A nanobody against a phage CBM6 protein

A valine lies on a strand-and-loop face of this target, just where the starting nanobody's CDR1 and CDR3 converge. The target is a CBM6 domain-containing protein from an uncultured Caudovirales phage, possibly just one domain of it.

Target: MNANHVGSLYPDSFGNFGVAQAVTVNVGSTGNAVARIPVAGGTSYIVRRITVANANKSIATANVVILTSNDGNASNAVSNVTVLSSVTSTSTWQDIPLATAAATTVYSAGSLYVKVNTAVSGGTCDITVYGDIVTL

Starting nanobody: QVQLQESGGGLVQPGGSLRLSCAASGSTLIPYQMGWYRQVPGKERELVATIQLDGTTEFADSARGRFTISRGNAKNTVYLQMNNLKPEDTAVYYCWSLIIGKYFDSTWGQGTQVTVSS

Predicted complex (target, then binder):
């Protein structure tokens, strides 16, 4: 499967471009890397926004963090550790706030990973990473 | 290596109040998050409330408006004030903490029973 989200070629109304997305992310079990969010190969990028949407039910008690590695190493976190308290239904959404360092970091990792710290049994959602492609 | 010491559980009538306390020890790092989960026998453990270092709080819908959560001045202690208690709040309440060092290190307390019945 090729989830090439550099193909999101129009900015949203806030000027963000989608650089990566994972759909049907399983937040029903804890783990260092319950999902991989692929980024187009050979791409450097700045992360501007991470959103959670399209949950299959309330996942408001799930606790997640997004990282550039699959081993749970906190130095690789792109986002804050975040409770998804606003995702209370199939029609609500939430930002995952960026880690402080992410605001000034150019990333080149080909994948981002979803770590689930606290699970919601049977819960799923879509996670979208928005950002800027940085050319050498 | 991190230990959580809980207190404050007990028996209370519907409409009553309890205050739970939890203190973290055994690490020189201050927990990034602390919080409370609860478990009814035969069901999965569910979140009640969390609080971060910056004071940001999150609540399960069942607790919002009735419960408050706070940290002590040294930030290694968390308190859950539970008001207007209902029979469905009966559960074992567990303290939870997350310390961020090289890795994410989470720890559970031993639990304290809260029973709401007439």
């Amino acid at each position: 499967m090729n989830a090439n989200h550099v193909g999101s070629l129009y900015p949203d109304s806030f000027g963000n471009f989608g650089v990566a997305q994972a759909v049907t992310v399983n937040v029903g079990s804890t783990g260092n890397a319950v999902a991989r969010i692929p980024v187009a190969g050979g791409t450097s990028y700045i992360v501007r926004r991470i959103t959670v949407a399209n949950a299959n039910k309330s996942i408001a008690t799930a606790n997640v963090v997004i990282l550039t590695s699959n081993d749970g190493n906190a130095s690789n976190a792109v986002s804050n550790v975040t409770v998804l308290s606003s995702v209370t239904s199939t029609s609500t959404w939430q930002d995952i706030p960026l880690a402080t360092a992410a605001a000034t970091t150019v990333y080149s990792a080909g994948s981002l990973y979803v770590k689930v710290n606290t699970a919601v049994s049977g819960g799923t959602c879509d996670i979208t990473v928005y950002g800027d492609i940085v050319t050498l | 290596q991190v230990q959580l010491q809980e207190s404050g559980g007990g028996l209370v009538q519907p409409g009553g109040s309890l205050r739970l306390s939890c203190a973290a020890s055994g690490s020189t790092l201050i927990p990034y998050q602390m919080g409370w989960y609860r478990q009814v026998p035969g069901k999965e453990r569910e979140l009640v409330a969390t609080i971060q270092l910056d004071g940001t709080t999150e609540f399960a819908d069942s607790a919002r408006g009735r419960f408050t959560i706070s940290r002590g001045n040294a930030k290694n202690t968390v308190y859950l004030q539970m008001n207007n208690l209902k029979p469905e709040d009966t559960a074992v309440y567990y303290c939870w903490s997350l310390i961020i060092g090289k890795y994410f290190d989470s720890t559970w307390g031993q639990g304290t029973q809260v029973t709401v019945s007439s």

That valine is the target's Val81. Numbering runs sequentially along each chain, without an antibody scheme. Every mutation is in the nanobody, and each design is compared with the best so far, the working design. All structures and outcomes here are computed predictions, untested in the lab.

Q: In CDR3, Leu98 packs against the target's Val81, and Gly101 grazes its Ala74. Do L98V and G101V compromise binding?

A: Yes, predicted binding suffers, and no reliable pose emerges. Valine may be too short at 98 or too restrictive in place of glycine; the pair cannot tell us which.

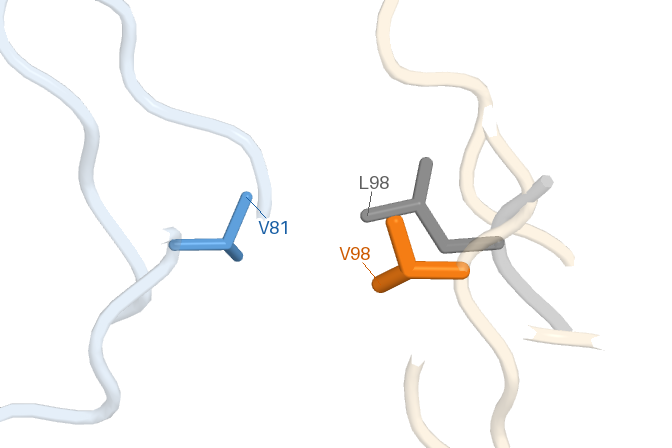
L98V beside the target's Val81, with the old side chain gray, the new one orange and target residues blue. Here and below, any dashes link polar atoms that lie close in one sampled model; the text goes by what most predictions agree on, which may be fewer bonds.

Q: CDR1's Gln33 hydrogen-bonds to the target's Asn63 and Val81 backbone, while CDR3's Trp96 brushes Asn63 and Thr118. Would Q33H with W96K be an upgrade?

A: No, a predicted downgrade, with the binding position uncertain. Histidine may not reproduce glutamine's bonds, and lysine swaps a broad ring for a charge.

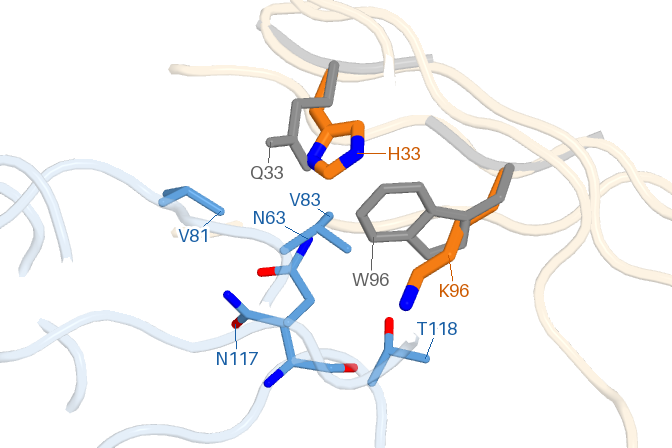
Q33H and W96K overlaid on the earlier pose, near target Asn63, Val81 and Thr118.

Q: Leu98 rests on the target's Val81, and CDR3's Tyr103 on its Gly72 and Asn73. Would you expect L98G and Y103K to destabilise the complex?

A: Yes, it is likely destabilised, and the model cannot settle on an arrangement. Either the lost leucine or the lost ring could cost packing.

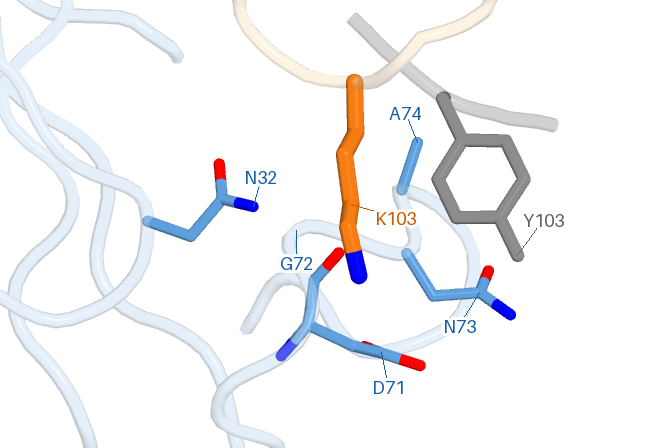
Y103K overlaid on the earlier pose, near target Gly72, Asn73 and Ala74.

Q: CDR2's Glu58 hydrogen-bonds to the target's Ser85. CDR3's Phe104 nestles among target Val65, Leu67, Gly72, Ala74, Val81 and Lys115. Do E58N and F104Y compromise binding?

A: They don't; predicted binding strengthens greatly, and this becomes the working design. Asn58 keeps the Ser85 bond and Tyr104 keeps the same neighbours, so the contacts don't explain the gain, and this design alone cannot credit either mutation.

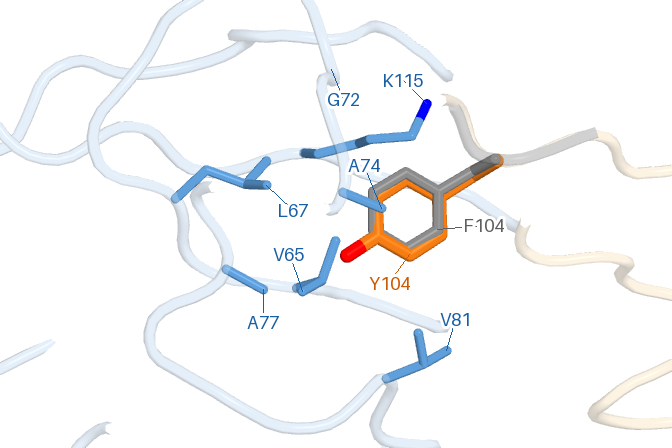
F104Y among target Val65, Leu67, Gly72, Ala74, Val81 and Lys115.

Q: In CDR3, Ile100 skims the target's Ala74 and Val81, while Lys102 packs on Asn73 and forms a backbone-to-backbone hydrogen bond with Ala74. Suppose we swap in I100R and K102G. Is that an upgrade?

A: No, a steep predicted downgrade, without a dependable pose. Arginine brings charge near nonpolar residues, and glycine may loosen the backbone that pairs with Ala74.

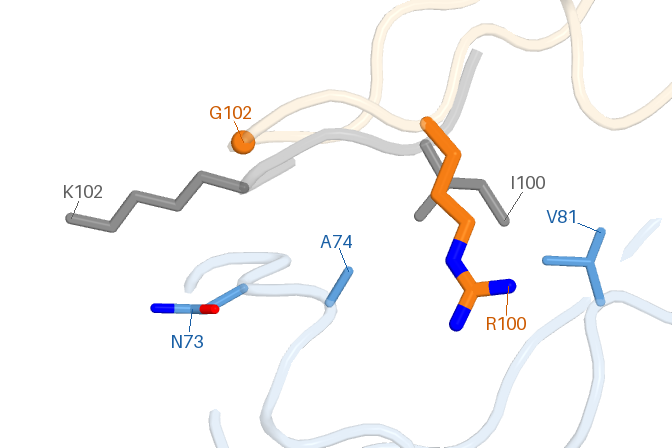
I100R and K102G overlaid on the earlier pose, near target Asn73, Ala74 and Val81.

Q: Asn58 hydrogen-bonds to the target's Ser85. Would N58W destabilise the complex?

A: Yes, the prediction is for a much less stable complex. Trp58 keeps the bond and adds packing on Ser85, while the nanobody's framework Tyr37 gains a hydrogen bond to target Thr118 and stops packing on Thr61. The bulky ring may shift how the nanobody sits, so added contacts need not mean a better fit.

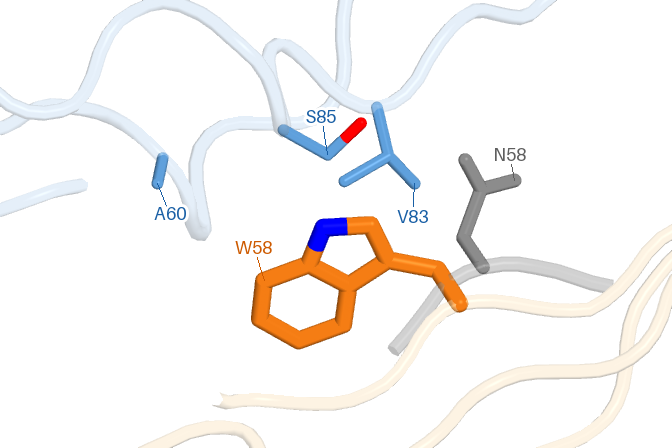
N58W beside target Ala60, Val83 and Ser85.

Q: Tyr104 occupies the target's pocket around Val65, Leu67 and Val81. Does Y104H compromise binding?

A: Yes, severely in the prediction, and no convincing pose remains. Histidine's smaller, more polar ring probably suits this largely hydrophobic hollow poorly.

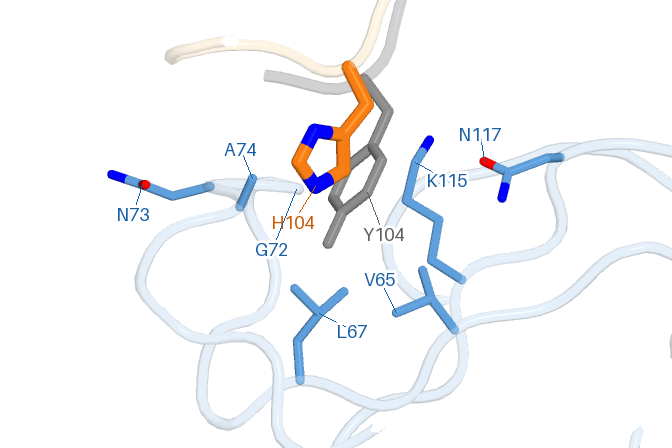
Y104H overlaid on the earlier pose, near target Val65, Leu67 and Lys115.

Q: CDR3's Ser106 makes only glancing contact with the target's Asn117. Would S106P be an upgrade?

A: No, a large predicted downgrade that leaves the placement unclear. Proline restricts the backbone and removes its amide hydrogen, which could distort the loop carrying Tyr104.

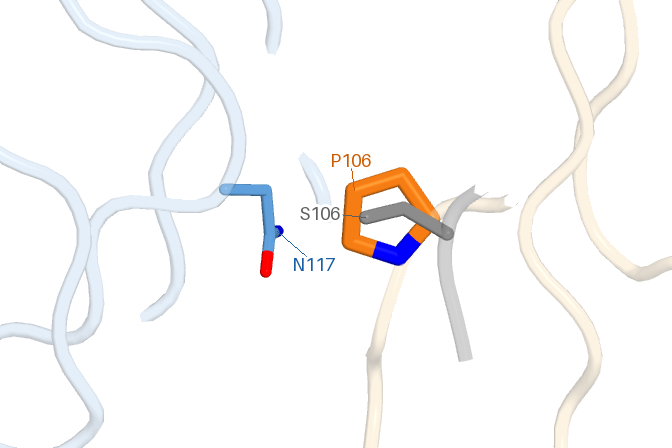
S106P beside target Asn117.

Q: Tyr104 also lies against the target's Lys115. Would you expect Y104D to destabilise the complex?

A: Yes, it is likely far less stable, with no trustworthy pose. Aspartate could in principle pair with the lysine, but it probably leaves the pocket unfilled and puts a charge among nonpolar side chains.

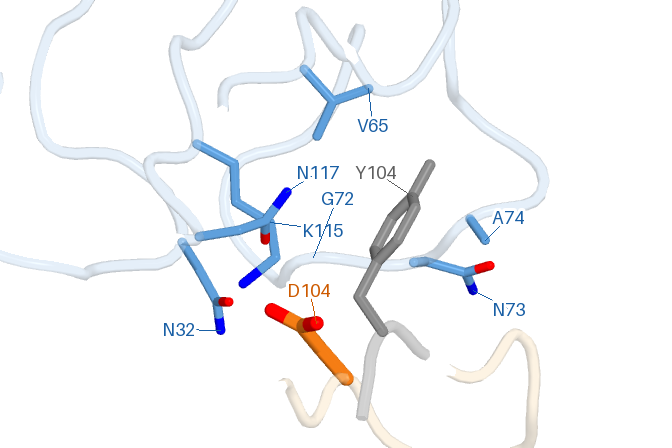
Y104D overlaid on the earlier pose, near target Val65, Ala74 and Lys115.

Q: Back at Ser106, on the fringe of the target's Asn117, does S106W compromise binding?

A: Yes, predicted binding drops sharply, and the nanobody finds no clear seat. Tryptophan may crowd the spot. Taken with proline, this suggests the position needs a small residue that leaves the backbone free.

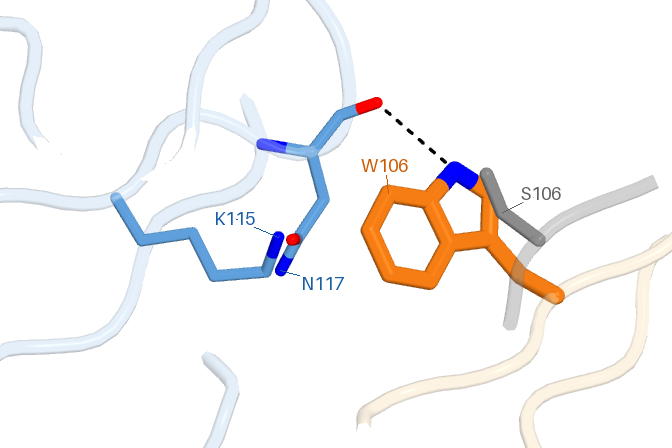
S106W beside target Lys115 and Asn117.

Q: Tyr104 packs against the target's Val65, Leu67, Gly72, Ala74, Val81 and Lys115. Suppose we restore the original residue with Y104F. Is that an upgrade?

A: Yes, a predicted upgrade, and the new working design. The ring keeps its neighbours. In CDR1, Tyr32 and Gln33 now pack on target Val81, and Gln33 regains its bond to that residue's backbone, although Lys102 stops packing on Asn73. The pocket probably prefers a ring without a hydroxyl to accommodate. Only E58N now separates this design from the start, which assigns the earlier gain to that mutation.

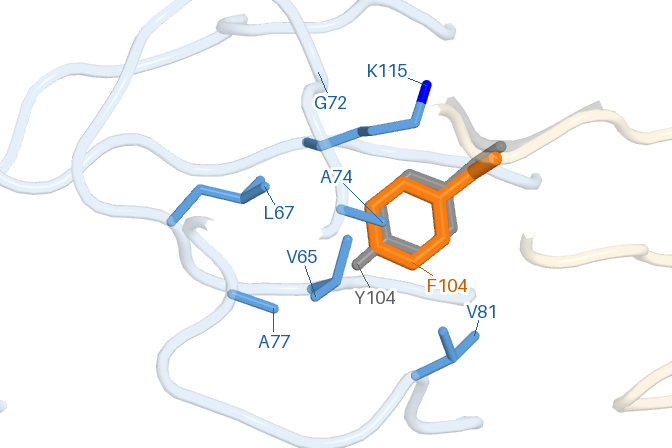
Y104F among target Val65, Leu67, Gly72, Ala74, Val81 and Lys115.

Q: Trp96 now packs on the target's Thr118, and Leu98 on its Val81 and Asn117. Would W96N and L98M destabilise the complex?

A: Yes, it is likely destabilised by a wide margin. Asn96 makes no lasting contact, and Met98 keeps only Asn117. The nanobody's Gln33 loses its hydrogen bonds and its packing on Val81, while Asn58 gains packing on target Ser85 and Lys102 on Asn73. The centre of the interface seems to loosen, though neither mutation can be singled out.

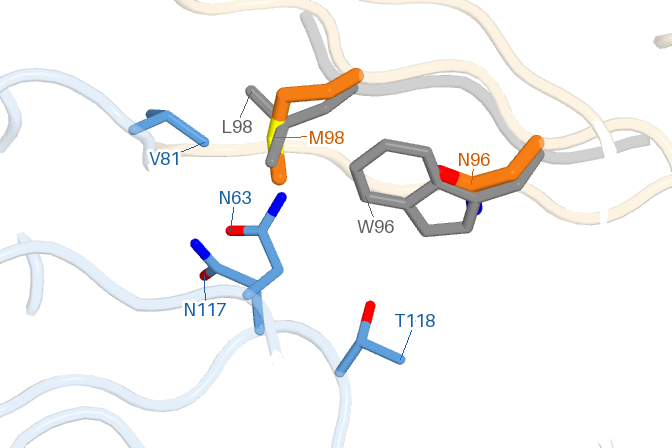
W96N and L98M near target Asn63, Val81, Asn117 and Thr118.

Q: Ile100 only lightly touches the target's Ala74 and Val81. Does I100L compromise binding?

A: Yes, the predicted loss is large, and the pose becomes uncertain. Such faint contacts don't explain it. Perhaps isoleucine's branching near the backbone helps shape CDR3.

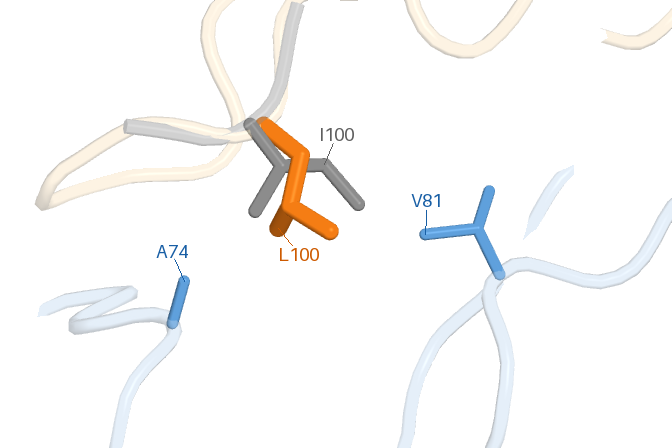
I100L beside target Ala74 and Val81.

Q: Phe104 fills the hollow between the target's Val65, Leu67 and Val81. Would F104P be an upgrade?

A: No, a major predicted downgrade, with no credible pose. Proline is nonpolar, but it probably cannot reach into the pocket and may bend the loop too.

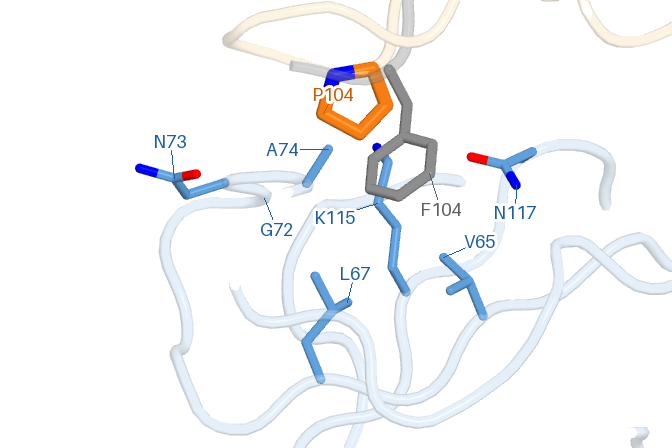
F104P overlaid on the earlier pose, near target Val65, Leu67 and Lys115.

Q: Tyr32 leans on the target's Val81. Would you expect Y32L to destabilise the complex?

A: Yes, it is likely much less stable, and the model cannot place the nanobody firmly. Leucine may lack the flat surface needed to cover Val81 or support the neighbouring loop.

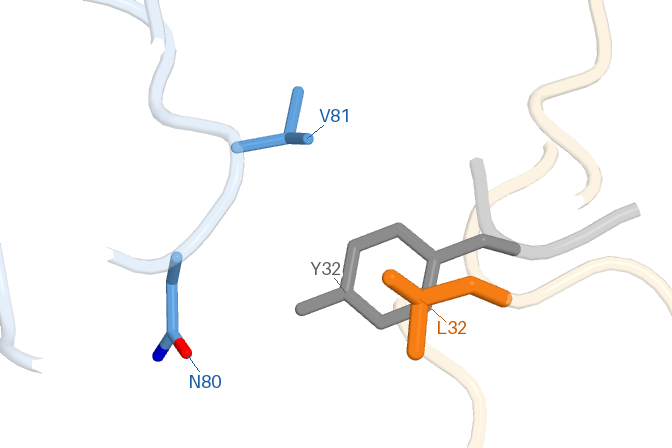
Y32L beside target Asn80 and Val81.

Q: Tyr32 and Leu98 both contact the target's Val81, and Leu98 also reaches Asn117. Do Y32F and L98P compromise binding?

A: Yes, predicted binding is badly weakened, with no settled pose. Proline at the base of CDR3 is a plausible cause, but the missing tyrosine hydroxyl could also matter.

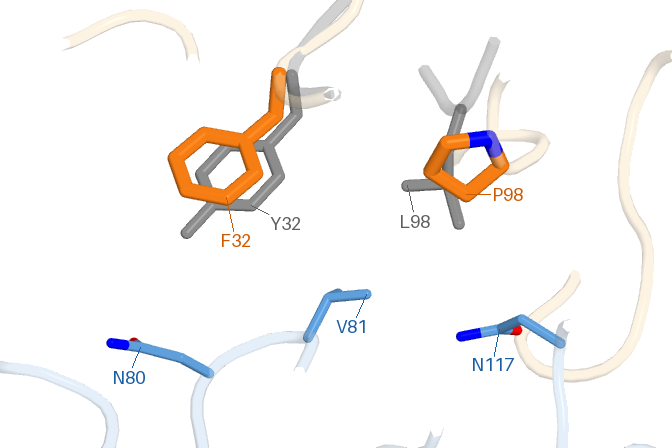
Y32F and L98P overlaid on the earlier pose, near target Asn80, Val81 and Asn117.

The best design overall is the starting nanobody with just E58N. It is predicted to bind far better than the start, with a confidently modelled interface.

Final nanobody: QVQLQESGGGLVQPGGSLRLSCAASGSTLIPYQMGWYRQVPGKERELVATIQLDGTTNFADSARGRFTISRGNAKNTVYLQMNNLKPEDTAVYYCWSLIIGKYFDSTWGQGTQVTVSS

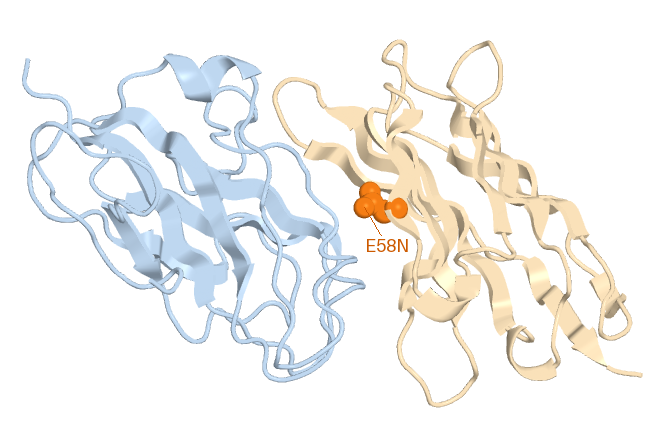
The final complex, target pale blue and nanobody pale orange, with the side chain changed from the start, Asn58, as orange spheres.

For this target, the predictions favor a hydrophobic aromatic ring at nanobody position 104, filling the pocket at target Val65, Leu67 and Val81. Phenylalanine does best, tyrosine is tolerated, and histidine, aspartate and proline fare badly. At 58 they favor a compact, neutral hydrogen-bonding side chain: asparagine bonds to target Ser85, packs on Val83, and beats both glutamate and tryptophan.

Around the target's Val81, the favored arrangement has Tyr32 and Leu98 for packing, with Gln33 bonding to the valine's backbone and to Asn63. Trp96 covers target Thr118, Lys102 pairs its backbone with Ala74, and Tyr103 lies on Gly72 and Asn73. Apart from Tyr32, these were only mutated in pairs, so their individual needs are less certain. Framework Tyr37, Glu44, Leu47 and Trp108, with CDR2's Thr50, complete the modelled interface but were never varied.

Finally, the predictions favor keeping Ile100 and Ser106 despite their faint contacts. They argue against proline or bulk at 106, and against even conservative-looking leucine at 32 or 100.